# Mutations in a minibinder against a bacterial CdiI immunity protein domain-containing protein

Target sequence: MTAADILEELVRVRPDFRAYWDGENYFRDDDGSFTACGVFSQFSHFFRERHQKMKKQDLEAIAALVGRCESDDFLSESAYTCFLENIAGEPPDETLAPYLSTAAVEFMSHWRPQR

Starting binder sequence: MVKLIKKLRKLAEKIPDRRIRKRVKQLIREFVEGGEVSENILRLVRFIMEQGPPEQREELLRIVAEQ

Co-folded model of the target and the binder:
């Protein structure tokens, strides 16, 4: 699964991500190249802005993509560090958490408020 | 300015400590979104990442991120 595969999957789930990816984007290099982390990073900003508009099936598909990344060390690091870390401890965290694996939820718990 | 932000995002991805990494990424986001983070703060982060002593880099970043 390549960075381009991840981008197209996220666009398939949320077609409005295409315009967001093509807009102001600090995660594409000057030659147009990008990484899996770059895609997840740009998506983390998109998700923060729009998570409340997403349907259950959108959230399930996003979480399933993260779950598919968990079987590959490279992709797991990209999904966790570049997406989950960026939303952790903020309202989008709570929106997605019901659909994520136990490992993903535990990863985000490091930034959740402690009593 | 675009080049600085792109550089900082790449440098931030390489920060080993996840708490410091997240705080640095938050500083960058706040600047991009028109928050109260100054350009001088971002240039200081870049300087620490590129020129700061490796043994003290995380501590210096922690100090800057907590401002």
């Amino acid at each position: 699964m390549t960075a381009a595969d991840i981008l197209e999957e996220l666009v398939r789930v949320r077609p409005d991500f295409r315009a967001y990816w093509d807009g102001e984007n600090y995660f594409r290099d000057d030659d147009g190249s990008f990484t899996a982390c770059g895609v997840f990073s740009q998506f983390s900003h998109f998700f923060r802005e729009r998570h409340q508009k997403m349907k259950k099936q959108d959230l399930e598909a996003i979480a399933a993509l993260v779950g598919r990344c968990e079987s590959d060390d490279f992709l797991s690091e990209s999904a966790y560090t570049c997406f989950l870390e960026n939303i952790a401890g903020e309202p989008p965290d709570e929106t997605l958490a019901p659909y994520l694996s136990t490992a993903a939820v535990e990863f985000m718990s490091h930034w959740r408020p402690q009593r | 300015m675009v080049k600085l932000i792109k550089k900082l995002r790449k440098l931030a991805e390489k920060i080993p400590d996840r708490r410091i990494r997240k705080r640095v990424k938050q500083l960058i986001r706040e600047f991009v979104e028109g928050g109260e983070v100054s350009e001088n703060i971002l240039r200081l982060v870049r300087f620490i990442m590129e020129q700061g002593p490796p043994e003290q880099r995380e501590e210096l970043l922690r100090i800057v991120a907590e401002q």

Every structure and binding outcome described here is computed rather than measured.

Step 1. K6M+R29M changes the starting design, which serves as the template. Binder Lys6 in helix 1 packs against target Tyr26, hydrogen-bonds to the Arg28 backbone and forms a salt bridge with Asp30. Binder Arg29 in helix 2 lies against target His45 and the like-charged Arg48 and pairs with Glu90. The variant is predicted to bind much more weakly and has no reliable pose. Methionine can replace neither salt bridge, though either loss could be responsible.

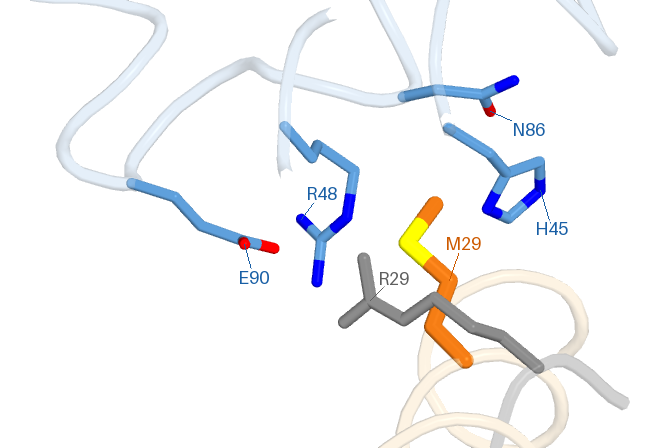
R29M near target His45, Arg48, Asn86 and Glu90, with the old side chain gray, the new one orange and target residues blue. Throughout, dashed lines are the polar contacts of just the one model drawn; a bond that most other predictions lack is treated as absent in the text.

Step 2. R18P+V32A alters helix 2, where binder Arg18 rests on target Phe107 and Trp111, and binder Val32 on target Tyr26. The pair is predicted to impair binding, and its placement is uncertain. Proline may disturb the helix, while alanine offers Tyr26 less nonpolar surface.

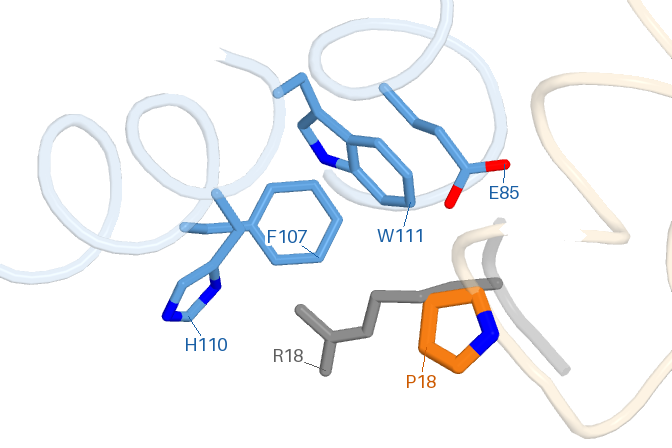
R18P with target Glu85, Phe107, His110 and Trp111.

Step 3. I5N replaces binder Ile5, a helix 1 residue that packs against target Tyr26. This mutation alone is predicted to impair binding severely. No dependable pose emerges, but a small polar amide is probably a poor substitute for a hydrophobic side chain against the aromatic ring.

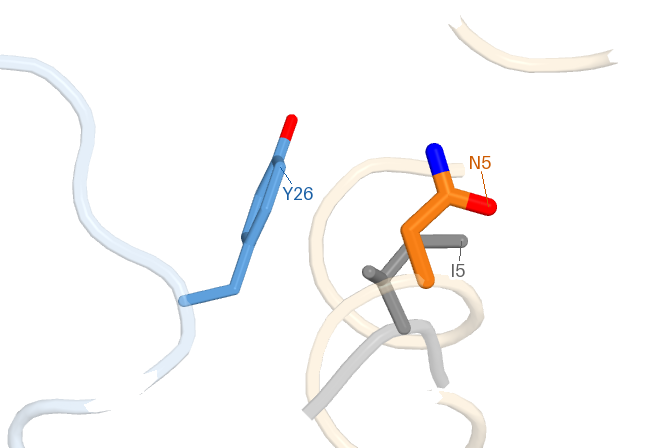
I5N beside target Tyr26.

Step 4. R19Y+R21Q removes two arginines from helix 2. Binder Arg19 hydrogen-bonds to the backbone of target His110, while binder Arg21 lies against target Thr81 and Glu85 and forms a salt bridge with the latter. Much weaker binding is predicted, with no clear docking arrangement. Neutral glutamine cannot keep the salt bridge, a plausible cause, although the tyrosine may also contribute.

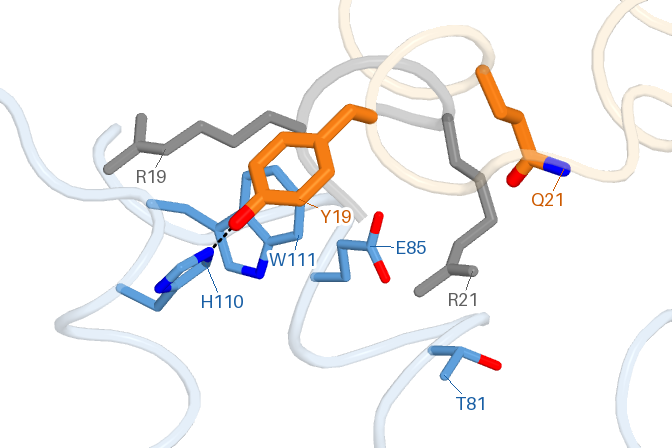
R19Y+R21Q with target Thr81, Glu85, His110 and Trp111.

Step 5. K6L+R18H changes binder Lys6, which meets target Tyr26, Arg28 and Asp30, and binder Arg18, which covers target Phe107 and Trp111. The variant is predicted to bind far more weakly, and its contacts cannot be assigned. Leucine, like methionine, lacks the amine that engages the target loop, which may explain the result, but neither mutation is isolated.

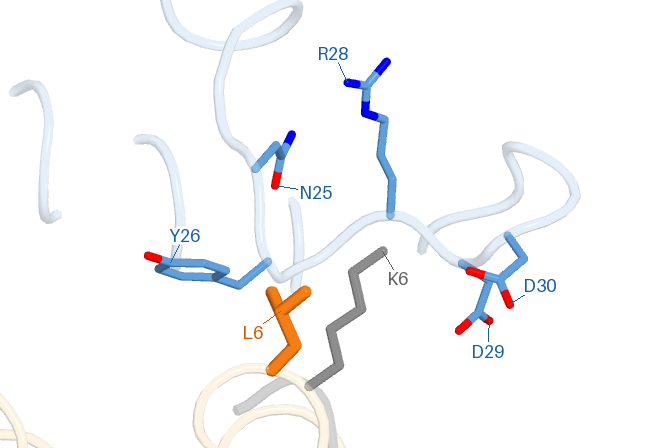
K6L with target Asn25, Tyr26, Arg28, Asp29 and Asp30.

Step 6. E13W substitutes binder Glu13 in helix 1, which packs against target Cys37. The mutation is predicted to impair binding. Tryptophan keeps that contact and also reaches target Cys82, so the contacts do not explain the decline.

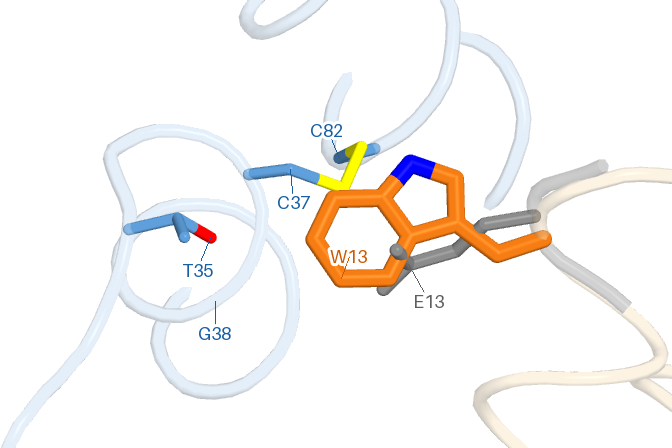
E13W with target Thr35, Cys37, Gly38 and Cys82.

Step 7. R21K exchanges one basic residue for another where binder Arg21 touches target Thr81 and pairs with Glu85. Despite the conserved charge, the variant is predicted to bind much more weakly and cannot be placed with confidence. The site probably needs arginine's reach or its flat guanidinium group, which can donate several hydrogen bonds to a carboxylate.

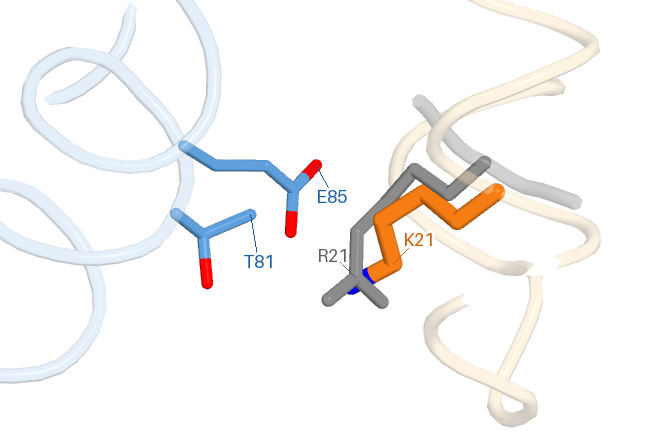
R21K laid onto the template's pose, with target Thr81 and Glu85.

Step 8. K10L+K22S replaces a lysine in each of the first two helices. Binder Lys10 forms a salt bridge with target Asp29. Binder Lys22 hydrogen-bonds to the backbones of target Glu85 and Ala88 and packs against Glu85 and Trp111. Together the mutations are predicted to impair binding greatly, leaving no trustworthy pose. Leucine has no charge and serine little reach, so both sets of polar contacts are probably lost.

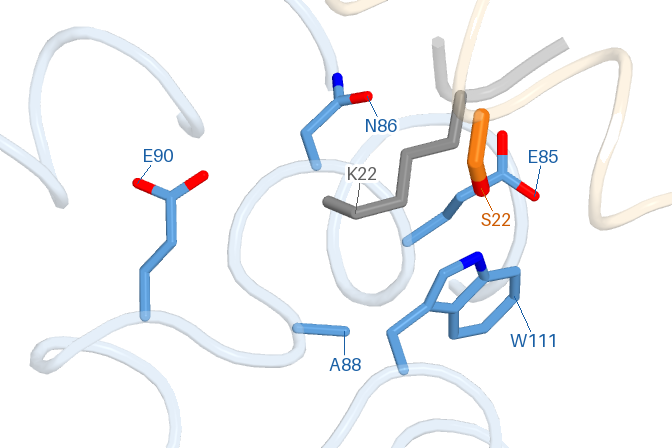
K22S laid onto the template's pose, with target Glu85, Asn86, Ala88, Glu90 and Trp111.

Step 9. K6L+R21K alters binder Lys6 and Arg21, the salt-bridge partners of target Asp30 and Glu85, respectively. The prediction is far weaker binding, without a settled pose. R21K alone causes a large predicted loss, so this step says little about leucine at position 6.

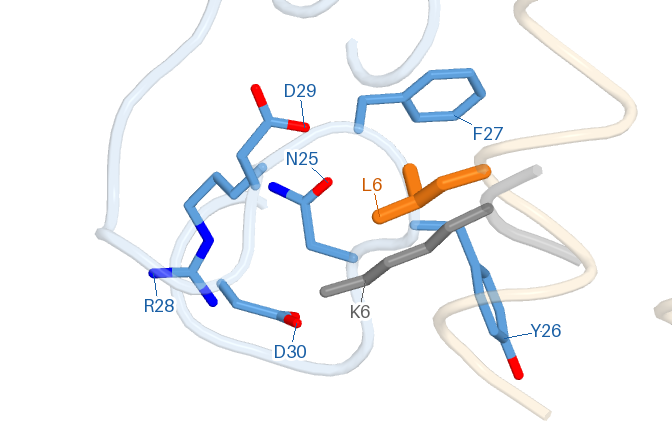
K6L laid onto the template's pose, with target Asn25, Tyr26, Phe27, Arg28, Asp29 and Asp30.

Step 10. R29K+E33S changes helix 2, where binder Arg29 contacts target His45, Arg48 and Glu90, and binder Glu33 only grazes target His45. The variant is predicted to bind much more weakly, and its position on the target is unresolved. Lysine may fail to reproduce arginine's packing and pairing, although removing the charge of Glu33 could matter too.

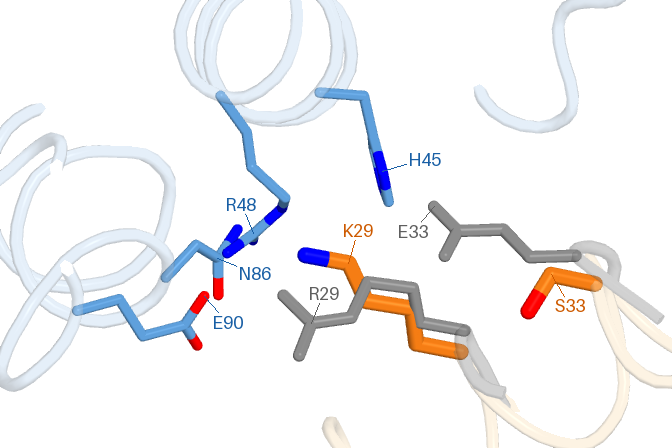
R29K+E33S laid onto the template's pose, with target His45, Arg48, Asn86 and Glu90.

Step 11. I5Y+R9H modifies helix 1, where binder Ile5 and Arg9 rest on target Tyr26 and Phe27, respectively. These mutations are predicted to impair binding, and no convincing pose is found. Tyrosine may be too bulky or polar for position 5, or histidine may cover Phe27 poorly.

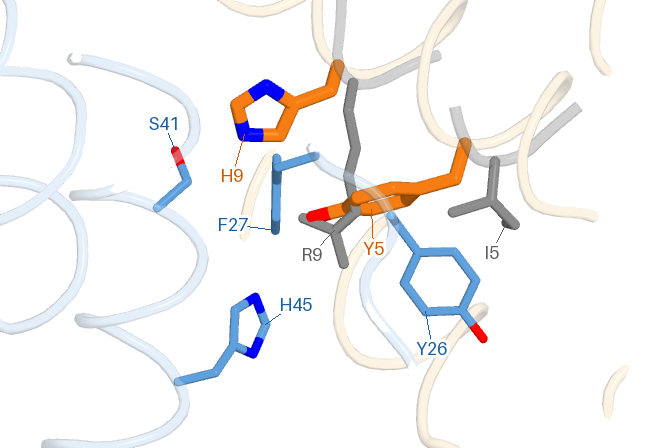
I5Y+R9H with target Tyr26, Phe27, Ser41 and His45.

Step 12. R9F changes only binder Arg9, whose contact is with target Phe27. The variant is predicted to bind more tightly and becomes the template. Phe9 packs against both Tyr26 and Phe27 of the target. Arginine has no salt bridge to lose here, and a nonpolar ring probably suits this aromatic patch better.

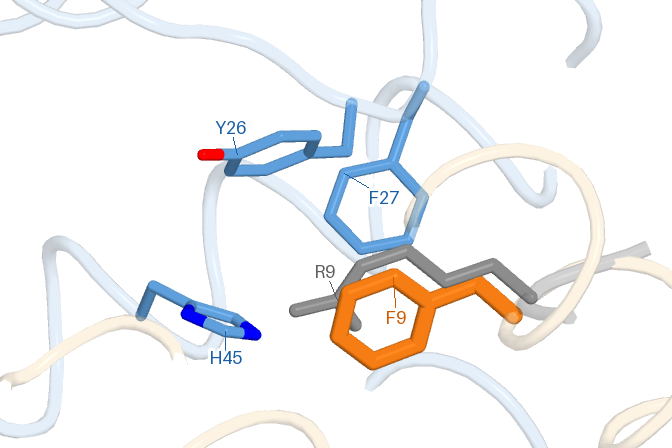
R9F with target Tyr26, Phe27 and His45.

Step 13. R18E reverses the charge of binder Arg18, which lies against target Phe107 and Trp111. Predicted binding is about the same, and the R9F template is retained. Glutamate still packs against Trp111 but not Phe107, suggesting that neither the positive charge nor the Phe107 contact is essential.

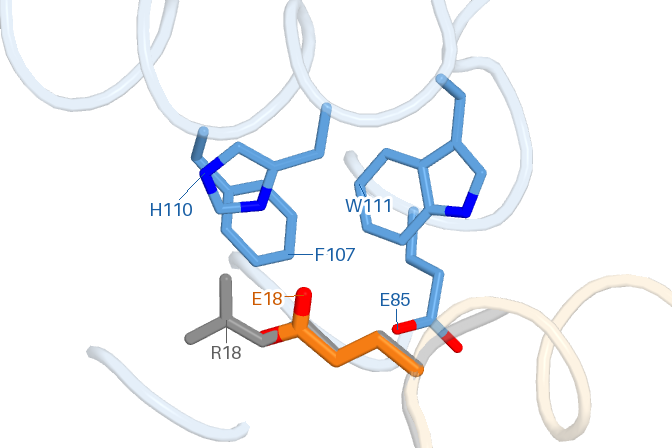
R18E with target Glu85, Phe107, His110 and Trp111.

Step 14. K22S shortens binder Lys22. In this template the lysine hydrogen-bonds to the backbones of target Glu85 and Ala88, packs against Glu85 and Trp111, and forms a salt bridge with Glu90. The mutation is predicted to impair binding severely. Serine keeps the packing but loses the hydrogen bonds and salt bridge, and binder Arg21 no longer rests on target Thr81. The long-reaching amine therefore appears to be what matters, and its loss could also account for step 8.

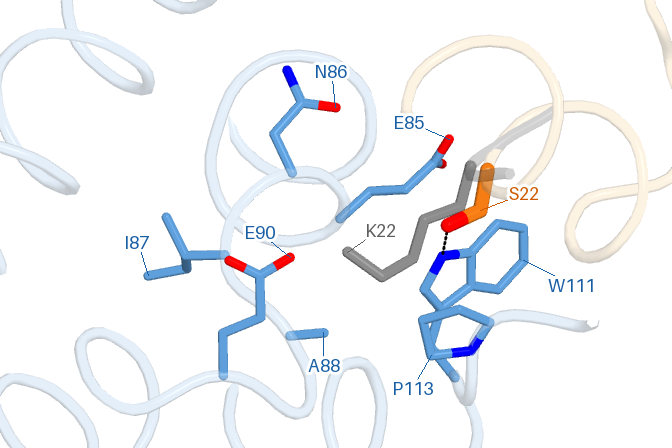
K22S with target Glu85, Asn86, Ile87, Ala88, Glu90, Trp111 and Pro113.

Step 15. K25F replaces binder Lys25 in helix 2, which hydrogen-bonds to target Asn86 and the Thr81 backbone and forms a salt bridge with Glu85. The variant is predicted to bind far more weakly and lacks a credible pose. A phenyl ring can make none of these bonds and probably leaves the target's polar groups without a partner.

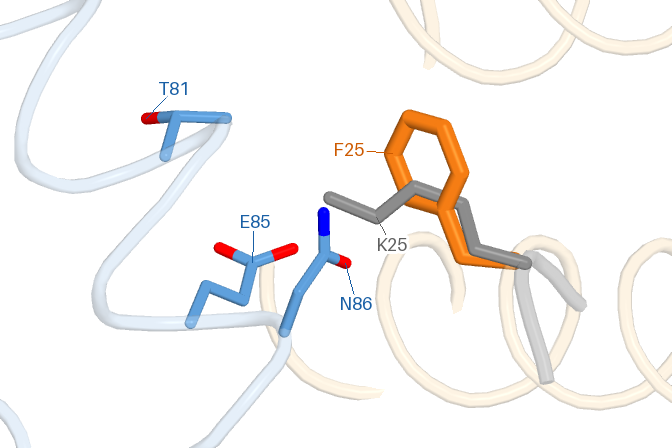
K25F with target Thr81, Glu85 and Asn86.

Step 16. R19H+I48V changes binder Arg19, which in this template only brushes target His110, Trp111 and Gln114, and binder Ile48 in helix 3, which has no persistent target contact. The pair is predicted to improve binding and joins R9F in the template. His19 packs against target His110 and Trp111 and hydrogen-bonds to Trp111, while binder Arg18 gains a hydrogen bond to His110. Val48 makes no lasting contact either. The compact, polar imidazole may fit this site better than arginine, but an indirect effect of I48V cannot be excluded.

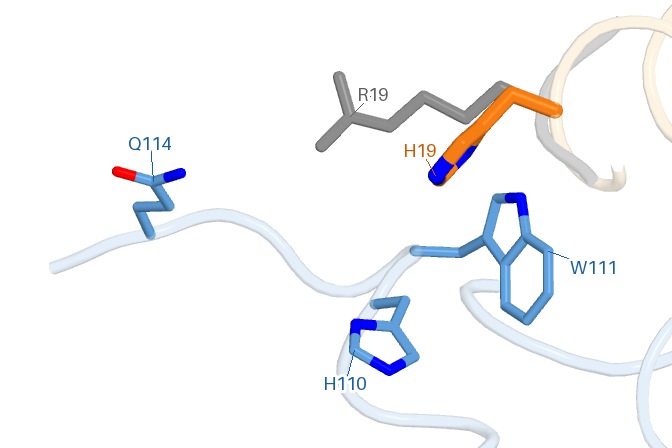
R19H with target His110, Trp111 and Gln114.

Step 17. R21V+K22R alters binder Arg21, which contacts target Thr81 and Glu85, and binder Lys22, which meets target Glu85, Ala88 and Trp111. Binding is predicted to be much weaker, with no well-defined pose. Valine cannot pair with Glu85, and arginine may fit poorly where lysine meets the target backbone. Given the sensitivity of position 21, the effect of K22R remains unknown.

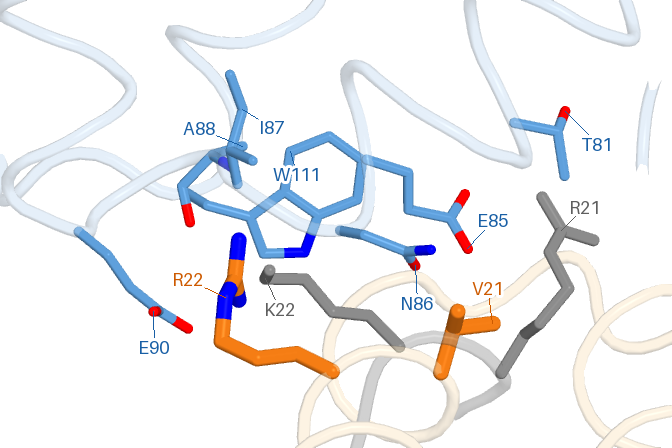
R21V+K22R laid onto the template's pose, with target Thr81, Glu85, Asn86, Ile87, Ala88, Glu90 and Trp111.

The best design overall carries R9F+R19H+I48V. It has a confidently modelled interface and is predicted to bind much more tightly than the starting design.

Final binder sequence: MVKLIKKLFKLAEKIPDRHIRKRVKQLIREFVEGGEVSENILRLVRFVMEQGPPEQREELLRIVAEQ

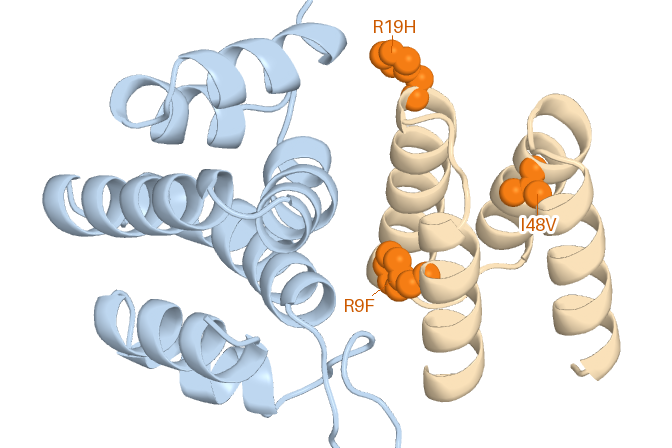
The final complex, with the target pale blue, the binder pale orange and side chains that differ from the start as orange spheres.

For this target, the predictions favor nonpolar packing on Tyr26 and Phe27, supplied by binder Val2, Ile5, Phe9 and Val32. They also favor long basic side chains around target Glu85, specifically binder Arg21, Lys22 and Lys25, each supported by a single mutation. Binder Lys6, Lys10 and Arg29 pair with target Asp30, Asp29 and Glu90, respectively, and seem worth keeping, although they are changed only in combination. At target His110 and Trp111, the favored design places histidine at binder position 19, a mutation tested only alongside I48V, while position 18 tolerates either arginine or glutamate.

The predictions argue against a small polar residue at binder position 5, tryptophan at 13, and short or nonpolar replacements for the basic residues of the Glu85 site. Keeping the charge is not always enough, since even lysine in place of Arg21 is predicted to impair binding greatly.